Substitutions in a nanobody directed at a bacterial integron gene cassette protein

The target is an integron gene cassette protein from bacteria, and the sequence used here may represent one domain of it: MLNKSGFVEVIYMAKHEFGIMMDAPQQGKRYDEYEPWKYACISVDDAYLESVVERLTSIDFYWHTLSVKGKGLAYCGVTLVPPCSLKAFIDVIADNSELSELKKLLEKALSNNKWVIHYGL

The site consists mostly of loops, which supply target residues R30, D32, Y34, H64, A74 to G77 and the C-terminal G120 and L121, among others. A strand contributes W63, and E50 and V53 lie on a helical part of the surface.

The binder is a nanobody, numbered sequentially along its chain, with this starting sequence: EVQLVESGGGLVQPGGSLTLSCAASGFTFSTYAMAWYRQAPGKKRELVAGISTRGTAFYADSVKGRFTISRDNAKNSVYLQMNSLRAEDTAVYYCAADRYGALRPPDAIDYWGQGTLVTVSS

Predicted complex (target, then binder):
Amino acid sequence: MLNKSGFVEVIYMAKHEFGIMMDAPQQGKRYDEYEPWKYACISVDDAYLESVVERLTSIDFYWHTLSVKGKGLAYCGVTLVPPCSLKAFIDVIADNSELSELKKLLEKALSNNKWVIHYGL
Amino acid sequence: EVQLVESGGGLVQPGGSLTLSCAASGFTFSTYAMAWYRQAPGKKRELVAGISTRGTAFYADSVKGRFTISRDNAKNSVYLQMNSLRAEDTAVYYCAADRYGALRPPDAIDYWGQGTLVTVSS
């Protein structure tokens, strides 16, 4: 598709996806496939997460499977956020207005004792 | 068994360009996120650029607009095109691979290359 300058400028805005898992992750299953539609994910601009990612490294998550614990987000992978880590995650982002939609999603997951899945870049 | 072999480092004048290459073997390259890190004398190893299995690239602020990371899954290779080089870009550059895509703290990295020296000096 061409614009008035004769070139299509496809601006790829790097985004993370976060969704609430209706069922807890299954032991032994790998969560490798990119399926944000399955969890009704919201998109979060990488620029907004980049500012907080270091503070998330104090929080325990799982990367791709329940057998791999990871500190912080799998930035270019899949993160499984257990309910017990949601409060800490919420606290890290609480004062960041650009992450208010994510905060609401995490709060909903916390109140319903649900896991959150994250798809990185 | 796993190898990441960097090449393309060397001496270049400020404002110049270099292309770094990293050839990977011993793992299923297409399923790993890849990154370039660098370490200058007396400094911590720092992320320069990363690229996901889906080809999404991200960069340290200090190199945005000057460096481009790319991957070629058919050749099991990742590249770093470095333009408009500056003295502060002088460092050993390391190829990095991670099966979980963490990439950001260096202690999350599964595999490191041996490094290739880039010197930017007049």
């Amino acid at each position: 598709m061409l614009n008035k300058s004769g070139f299509v400028e496809v601006i790829y805005m790097a985004k993370h996806e976060f969704g609430i898992m209706m069922d807890a992750p299954q032991q032994g299953k790998r969560y490798d496939e990119y399926e944000p539609w399955k969890y009704a994910c919201i998109s979060v601009d990488d620029a907004y997460l980049e500012s907080v990612v270091e503070r998330l490294t104090s929080i325990d998550f799982y990367w791709h499977t329940l057998s791999v614990k990871g500190k912080g987000l799998a930035y270019c992978g899949v993160t499984l956020v257990p309910p017990c880590s949601l409060k800490a995650f919420i606290d890290v982002i609480a004062d960041n207005s650009e992450l208010s939609e994510l905060k609401k999603l995490l709060e909903k997951a916390l109140s319903n004792n649900k896991w959150v899945i994250h798809y990185g870049l | 068994e796993v190898q990441l072999v960097e090449s393309g480092g060397g001496l270049v004048q400020p404002g110049g360009s270099l292309t770094l290459s990293c050839a990977a073997s011993g793992f299923t390259f297409s399923t790993y996120a890849m990154a370039w890190y660098r370490q200058a004398p007396g400094k911590k190893r720092e992320l320069v650029a990363g690229i996901s299995t889906r080809g999404t690239a991200f960069y340290a602020d200090s190199v945005k607009g000057r460096f481009t990371i790319s991957r070629d899954n058919a050749k099991n290779s990742v590249y770093l095109q470095m333009n408009s080089l500056r003295a502060e870009d002088t460092a050993v550059y390391y190829c990095a691979a991670d099966r979980y895509g963490a990439l950001r703290p260096p202690d999350a990295i599964d595999y490191w290359g041996q490094g290739t020296l880039v010197t930017v000096s007049s």

All structures and binding outcomes described here are computational predictions, not measurements. Each design is made from, and compared with, the best one so far, called the reference.

The first design carries P105Y in CDR3, where the proline has no stable contact with the target. Against the starting reference, P105Y likely wins on predicted binding. The tyrosine lies against target T57, W63, G72 and L73 and hydrogen-bonds to the L73 backbone, while binder Y100 loses a backbone hydrogen bond to target H64. Filling unused space beside W63 probably outweighs that loss, and the substitution is carried forward.

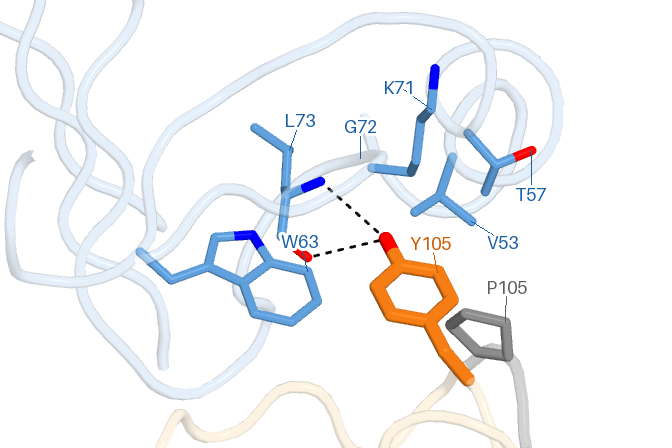
P105Y beside target T57, W63, G72 and L73, with the old side chain in gray, the new one in orange and target residues in blue. These views use one predicted model apiece and draw its polar contacts as dashes; the text counts only contacts that most of the models share.

Y100F and G101I alter neighboring CDR3 positions. Y100 rests on target W63, H64 and V68, and G101 forms backbone-to-backbone hydrogen bonds with target Y75 and C76. In modelled binding, the advantage goes to the reference by a wide margin. The variant cannot be placed reliably on the target. A branched side chain may obstruct the close backbone approach at position 101, although the effects of the two substitutions cannot be separated.

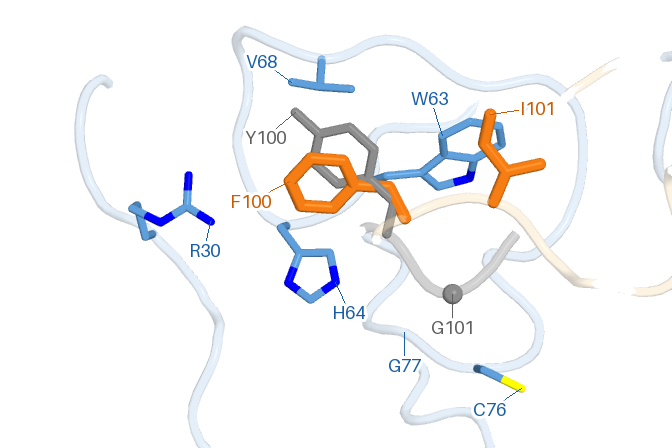
Y100F and G101I with target W63, H64, V68, C76 and G77.

R104L replaces a CDR3 arginine that forms a salt bridge with target E50 and lies along target V53 and Y75. Assessed against the reference, the variant is predicted to bind worse. Leucine preserves the contacts with V53 and Y75 but cannot pair with E50, which suggests that nonpolar contact supplies only part of what the arginine contributes.

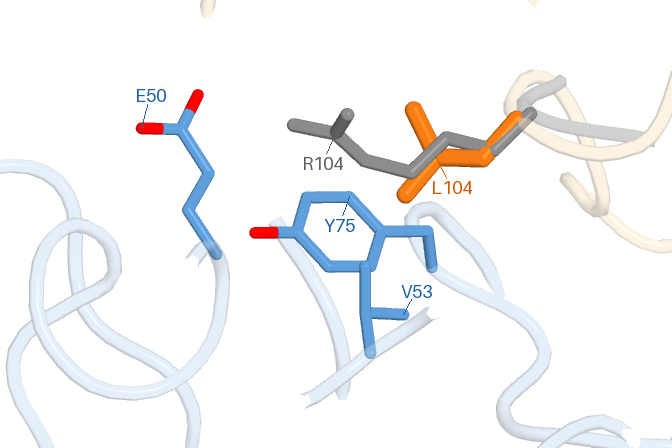
R104L with target E50, V53 and Y75.

In CDR2, S52F is combined with Y59W. S52 sits against target C76 and hydrogen-bonds to the backbone of target L121, whereas Y59 only grazes target E50. With both substitutions, the binder is expected to attach far less firmly, and no dependable model of the complex emerges. Phenylalanine lacks the serine hydroxyl and may be too large for its niche, but the tryptophan could also contribute.

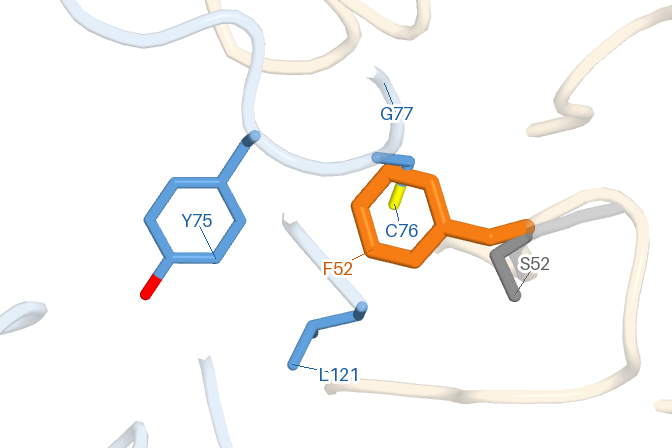
S52F laid onto the earlier design's pose, with target Y75, C76, G77 and L121.

G101F changes only the CDR3 glycine whose backbone pairs with target Y75 and C76. Against the reference, it likely loses heavily on predicted binding. The ring touches those same residues, but the backbone hydrogen bonds disappear and the binder shifts. Binder A33, S52 and T56 gain contacts with target C76, L121 and A14, respectively, while binder Y100 leaves target V68 and binder L103 leaves C76. The new packing appears to be a poor exchange for backbone pairing.

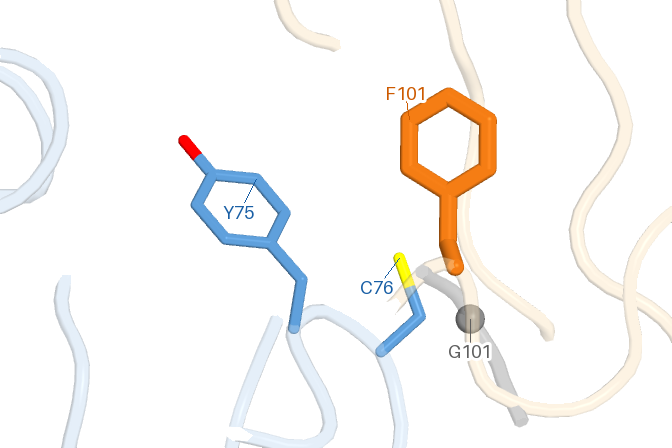
G101F with target Y75 and C76, the old binder laid onto the new pose.

Y105V and D107S are made together in CDR3. Y105 contacts target T57, W63, G72 and L73, and D107 has no persistent partner on the target. Here the computed advantage in binding goes to the variant, which becomes the reference. V105 merely brushes target K71 in this model, and S107 remains without a steady contact. The contacts therefore do not explain the gain, and neither substitution can be credited alone.

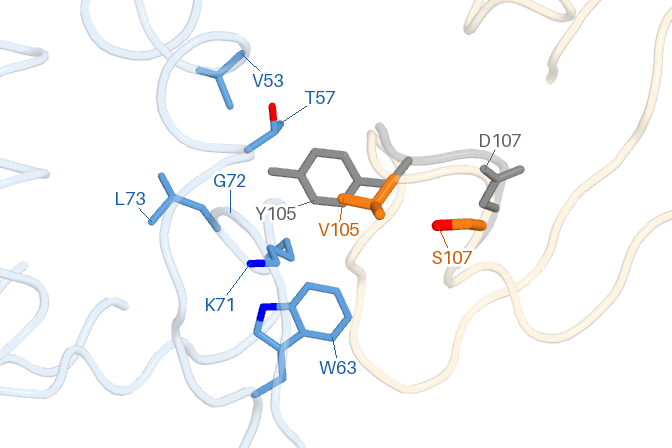
Y105V and D107S with target T57, W63, K71, G72 and L73.

A33G in CDR1 is paired with S52N in CDR2. A33 makes marginal contact with target C76, while S52 touches C76 and bonds to the target L121 backbone. Compared with the reference, the variant's predicted binding is judged far worse, and its placement is too uncertain to assign contacts. Asparagine may fit poorly where serine sits, or glycine may loosen CDR1.

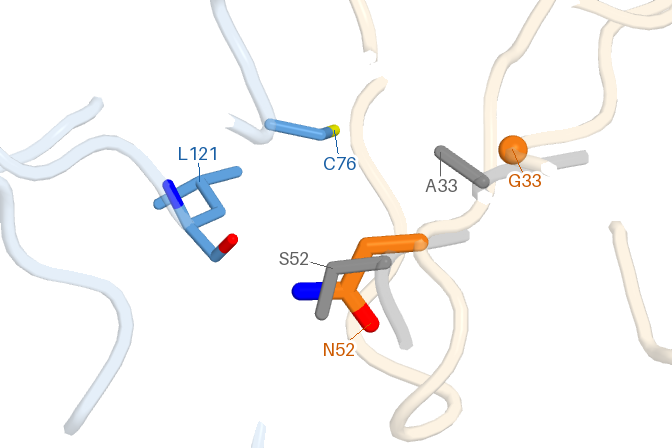
S52N and A33G with target C76 and L121.

Y100N puts a small amide in place of the CDR3 ring that rests on target W63, H64 and V68. Carrying it, the binder is predicted to attach more firmly. N100 gives up V68 but still touches W63 and H64, and it hydrogen-bonds to target R30. Binder R99 also gains packing and a backbone hydrogen bond with R30, although this brings like charges close. The shorter, polar side chain plausibly lets this stretch of CDR3 engage the R30 loop. The design becomes the reference.

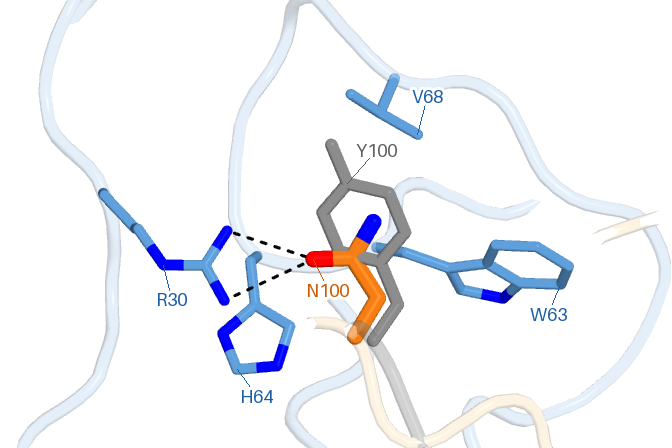
Y100N with target R30, W63, H64 and V68.

G101Q adds a flexible polar side chain where the CDR3 backbone bonds to target Y75 and C76. Against the reference, it likely loses on computed binding. Q101 keeps those bonds, adds another to the target G77 backbone and touches C76 and G77, and binder N100 gains a backbone hydrogen bond to target H64. These contacts do not account for the loss, though the loop may adopt a shape that glycine accommodates more easily.

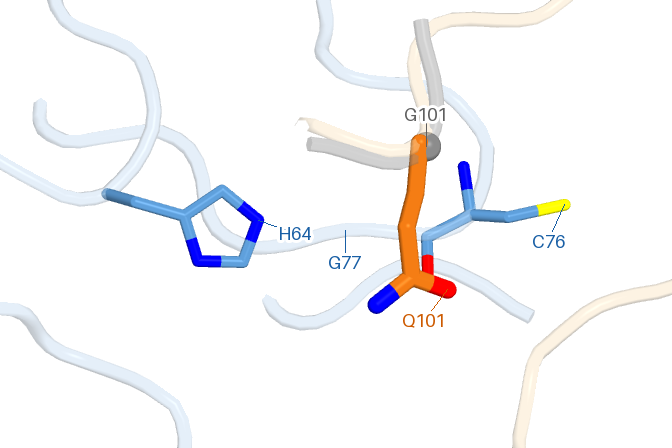
G101Q with target H64, C76 and G77.

R104F exchanges the CDR3 arginine, which pairs with target E50 and contacts target V53 and Y75, for an aromatic residue. The advantage in predicted binding lies with the reference. Like leucine, phenylalanine retains V53 and Y75 and forfeits the salt bridge, so a larger nonpolar surface does not seem to replace the charge.

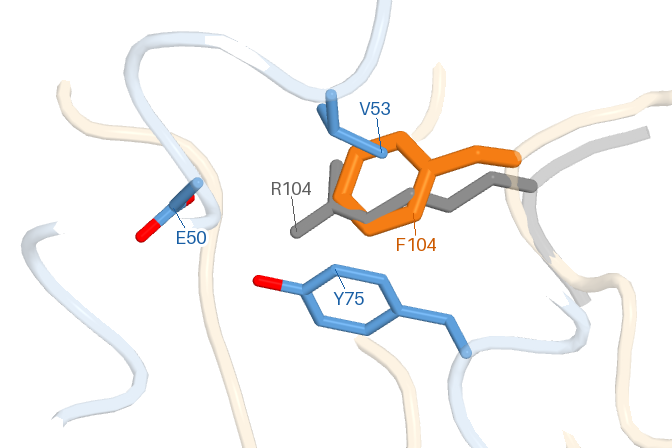
R104F with target E50, V53 and Y75.

R104S places a short polar residue at the same position, from which arginine reaches target E50, V53 and Y75. The variant's modelled binding is judged far worse than that of the reference. Serine holds no lasting contact with the target, presumably because it is too short, so both the salt bridge and the packing are lost.

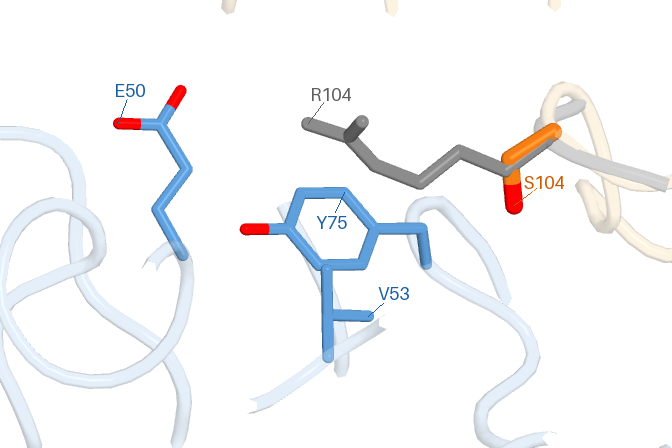
R104S with target E50, V53 and Y75.

R104G removes altogether the side chain that spans target E50, V53 and Y75. With this substitution, the binder is expected to attach less firmly. Glycine keeps none of these contacts, which probably accounts for the decline, but the contacts do not show why it fares less badly than serine.

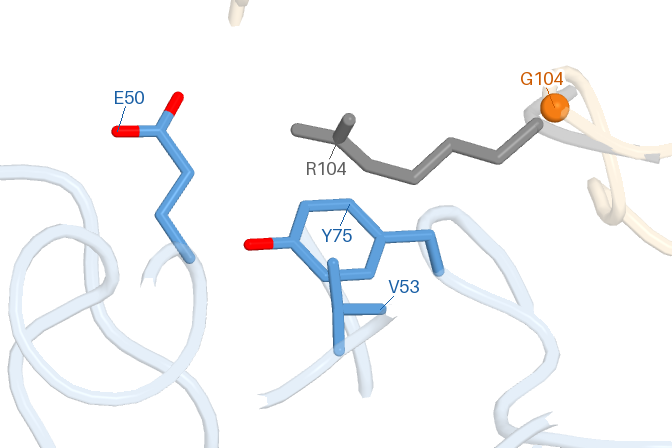
R104G with target E50, V53 and Y75.

Y59F deletes the hydroxyl of a CDR2 tyrosine that only skims target E50. It likely ties with the reference on predicted binding and is not adopted. Phenylalanine meets E50 just as lightly, suggesting that the hydroxyl contributes little at this edge of the interface.

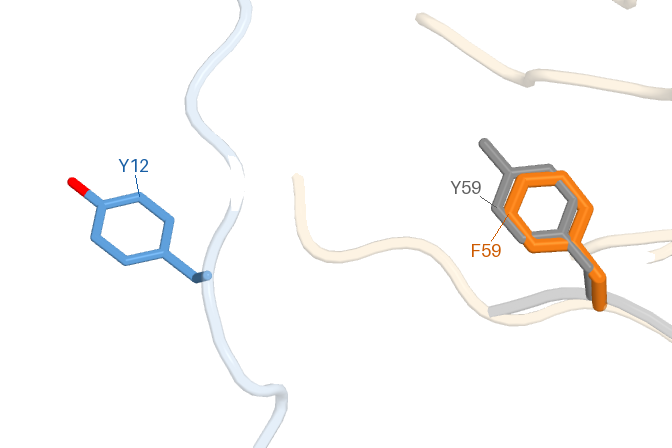
Y59F with target Y12.

T56Y enlarges a CDR2 residue that lies against target A14 and L121. Between variant and reference, computed binding is about level, and threonine stays. The tyrosine touches the same target residues, so there appears to be room for a ring but little for it to gain.

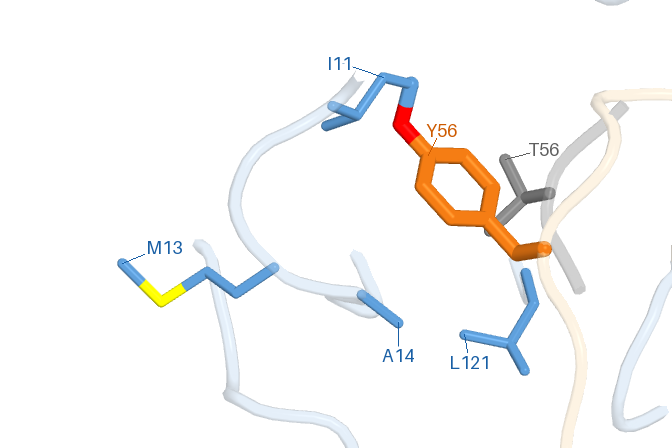
T56Y with target I11, M13, A14 and L121.

Y59I in CDR2 accompanies A102Y in CDR3. Y59 is in faint contact with target E50, and A102 sits against target W63. Set against the reference, the variant is predicted to bind far worse. I59 has no steady target contact. Y102 meets target W63, L73 and A74 and hydrogen-bonds to the target K71 backbone, while binder V105 loses the contact with W63 that it makes in the current reference. The tyrosine may crowd CDR3 around W63, although an effect of Y59I cannot be excluded.

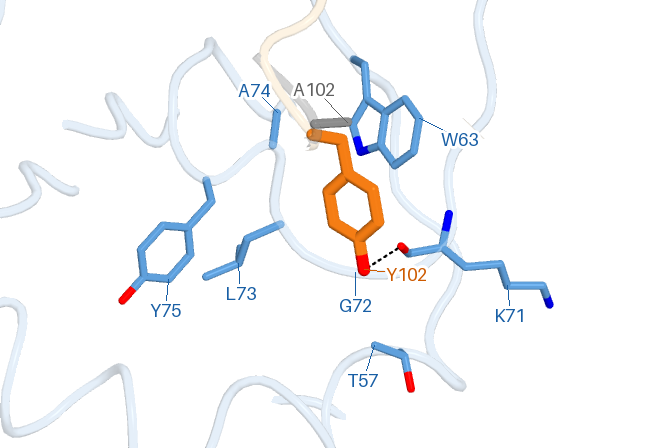
A102Y with target W63, K71, L73 and A74.

R104P introduces proline in place of the CDR3 arginine that engages target E50, V53 and Y75. The resulting binder is predicted to attach much less firmly. P104 finds no stable partner, and binder V105 parts from target W63, although binder N100 gains a backbone hydrogen bond to target H64. Beyond removing the arginine's interactions, proline may distort the adjoining loop.

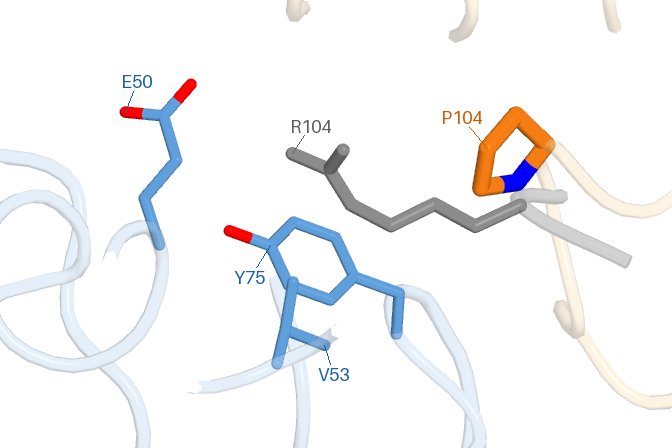
R104P with target E50, V53 and Y75.

T56R puts a long, charged side chain at the CDR2 position touching target A14 and L121. Against the reference, it likely ties on modelled binding and is not carried forward. Arginine keeps L121 and trades A14 for packing and a hydrogen bond with target Y12, an exchange that seems roughly even.

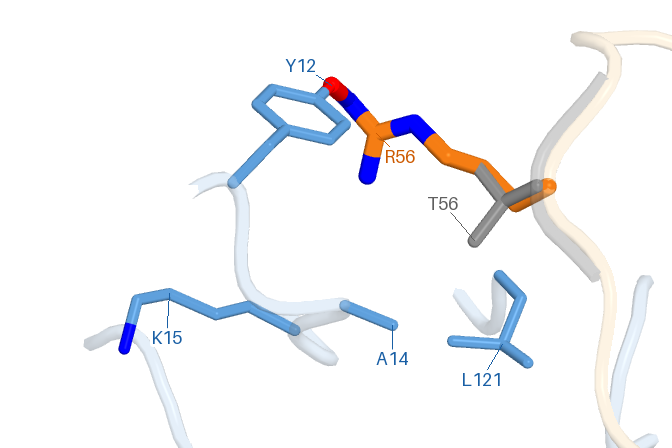
T56R with target Y12, A14, K15 and L121.

A108I enlarges a CDR3 alanine that rests on target W63. In predicted binding, the advantage goes to the reference. Isoleucine still touches W63, and binder R104 gains a hydrogen bond to target Y75, but binder V105 loses its hold on W63. As may happen with A102Y, added bulk seems to displace a neighbor from the tryptophan.

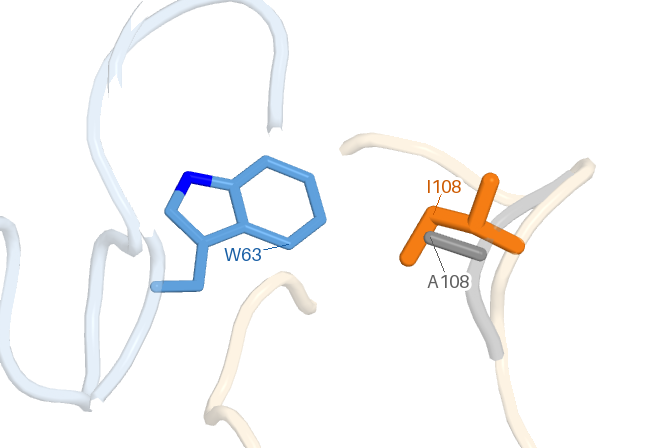
A108I with target W63.

The best design overall is the reference established by Y100N. It differs from the start by Y100N, P105V and D107S, is predicted to bind far better than the starting nanobody, and has a confidently modelled interface. Its sequence is: EVQLVESGGGLVQPGGSLTLSCAASGFTFSTYAMAWYRQAPGKKRELVAGISTRGTAFYADSVKGRFTISRDNAKNSVYLQMNSLRAEDTAVYYCAADRNGALRVPSAIDYWGQGTLVTVSS

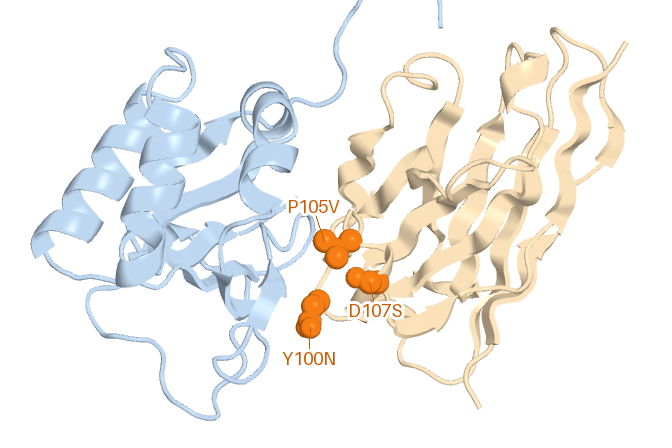
The whole final complex, with the target in pale blue, the binder in pale orange and the side chains that differ from the start as orange spheres.

For this target, the predictions favor a binder whose CDR3 carries most of the interface. Glycine suits position 101, where the backbone pairs with target Y75 and C76. Arginine suits position 104, combining a salt bridge to target E50 with packing along target V53 and Y75. At position 100, asparagine is preferred to tyrosine and bonds to target R30, while neighboring binder R99 forms a salt bridge with target D32. Compact nonpolar residues at binder positions 102, 105 and 108 share target W63, although the benefit of V105 is seen only together with S107.

In CDR2, the favored design uses S52, R54, T56 and F58 to hold the target's C terminus, with S52 and F58 also against target C76. Serine is the cautious choice at 52, since both designs that replace it fare very poorly, though each carries a second substitution. Position 56 accepts tyrosine or arginine, and position 59 accepts phenylalanine, without predicted gain. The predictions argue against adding a side chain at 101, replacing R104 with an uncharged residue, or enlarging 108 and probably 102, even when the larger residue brings new contacts.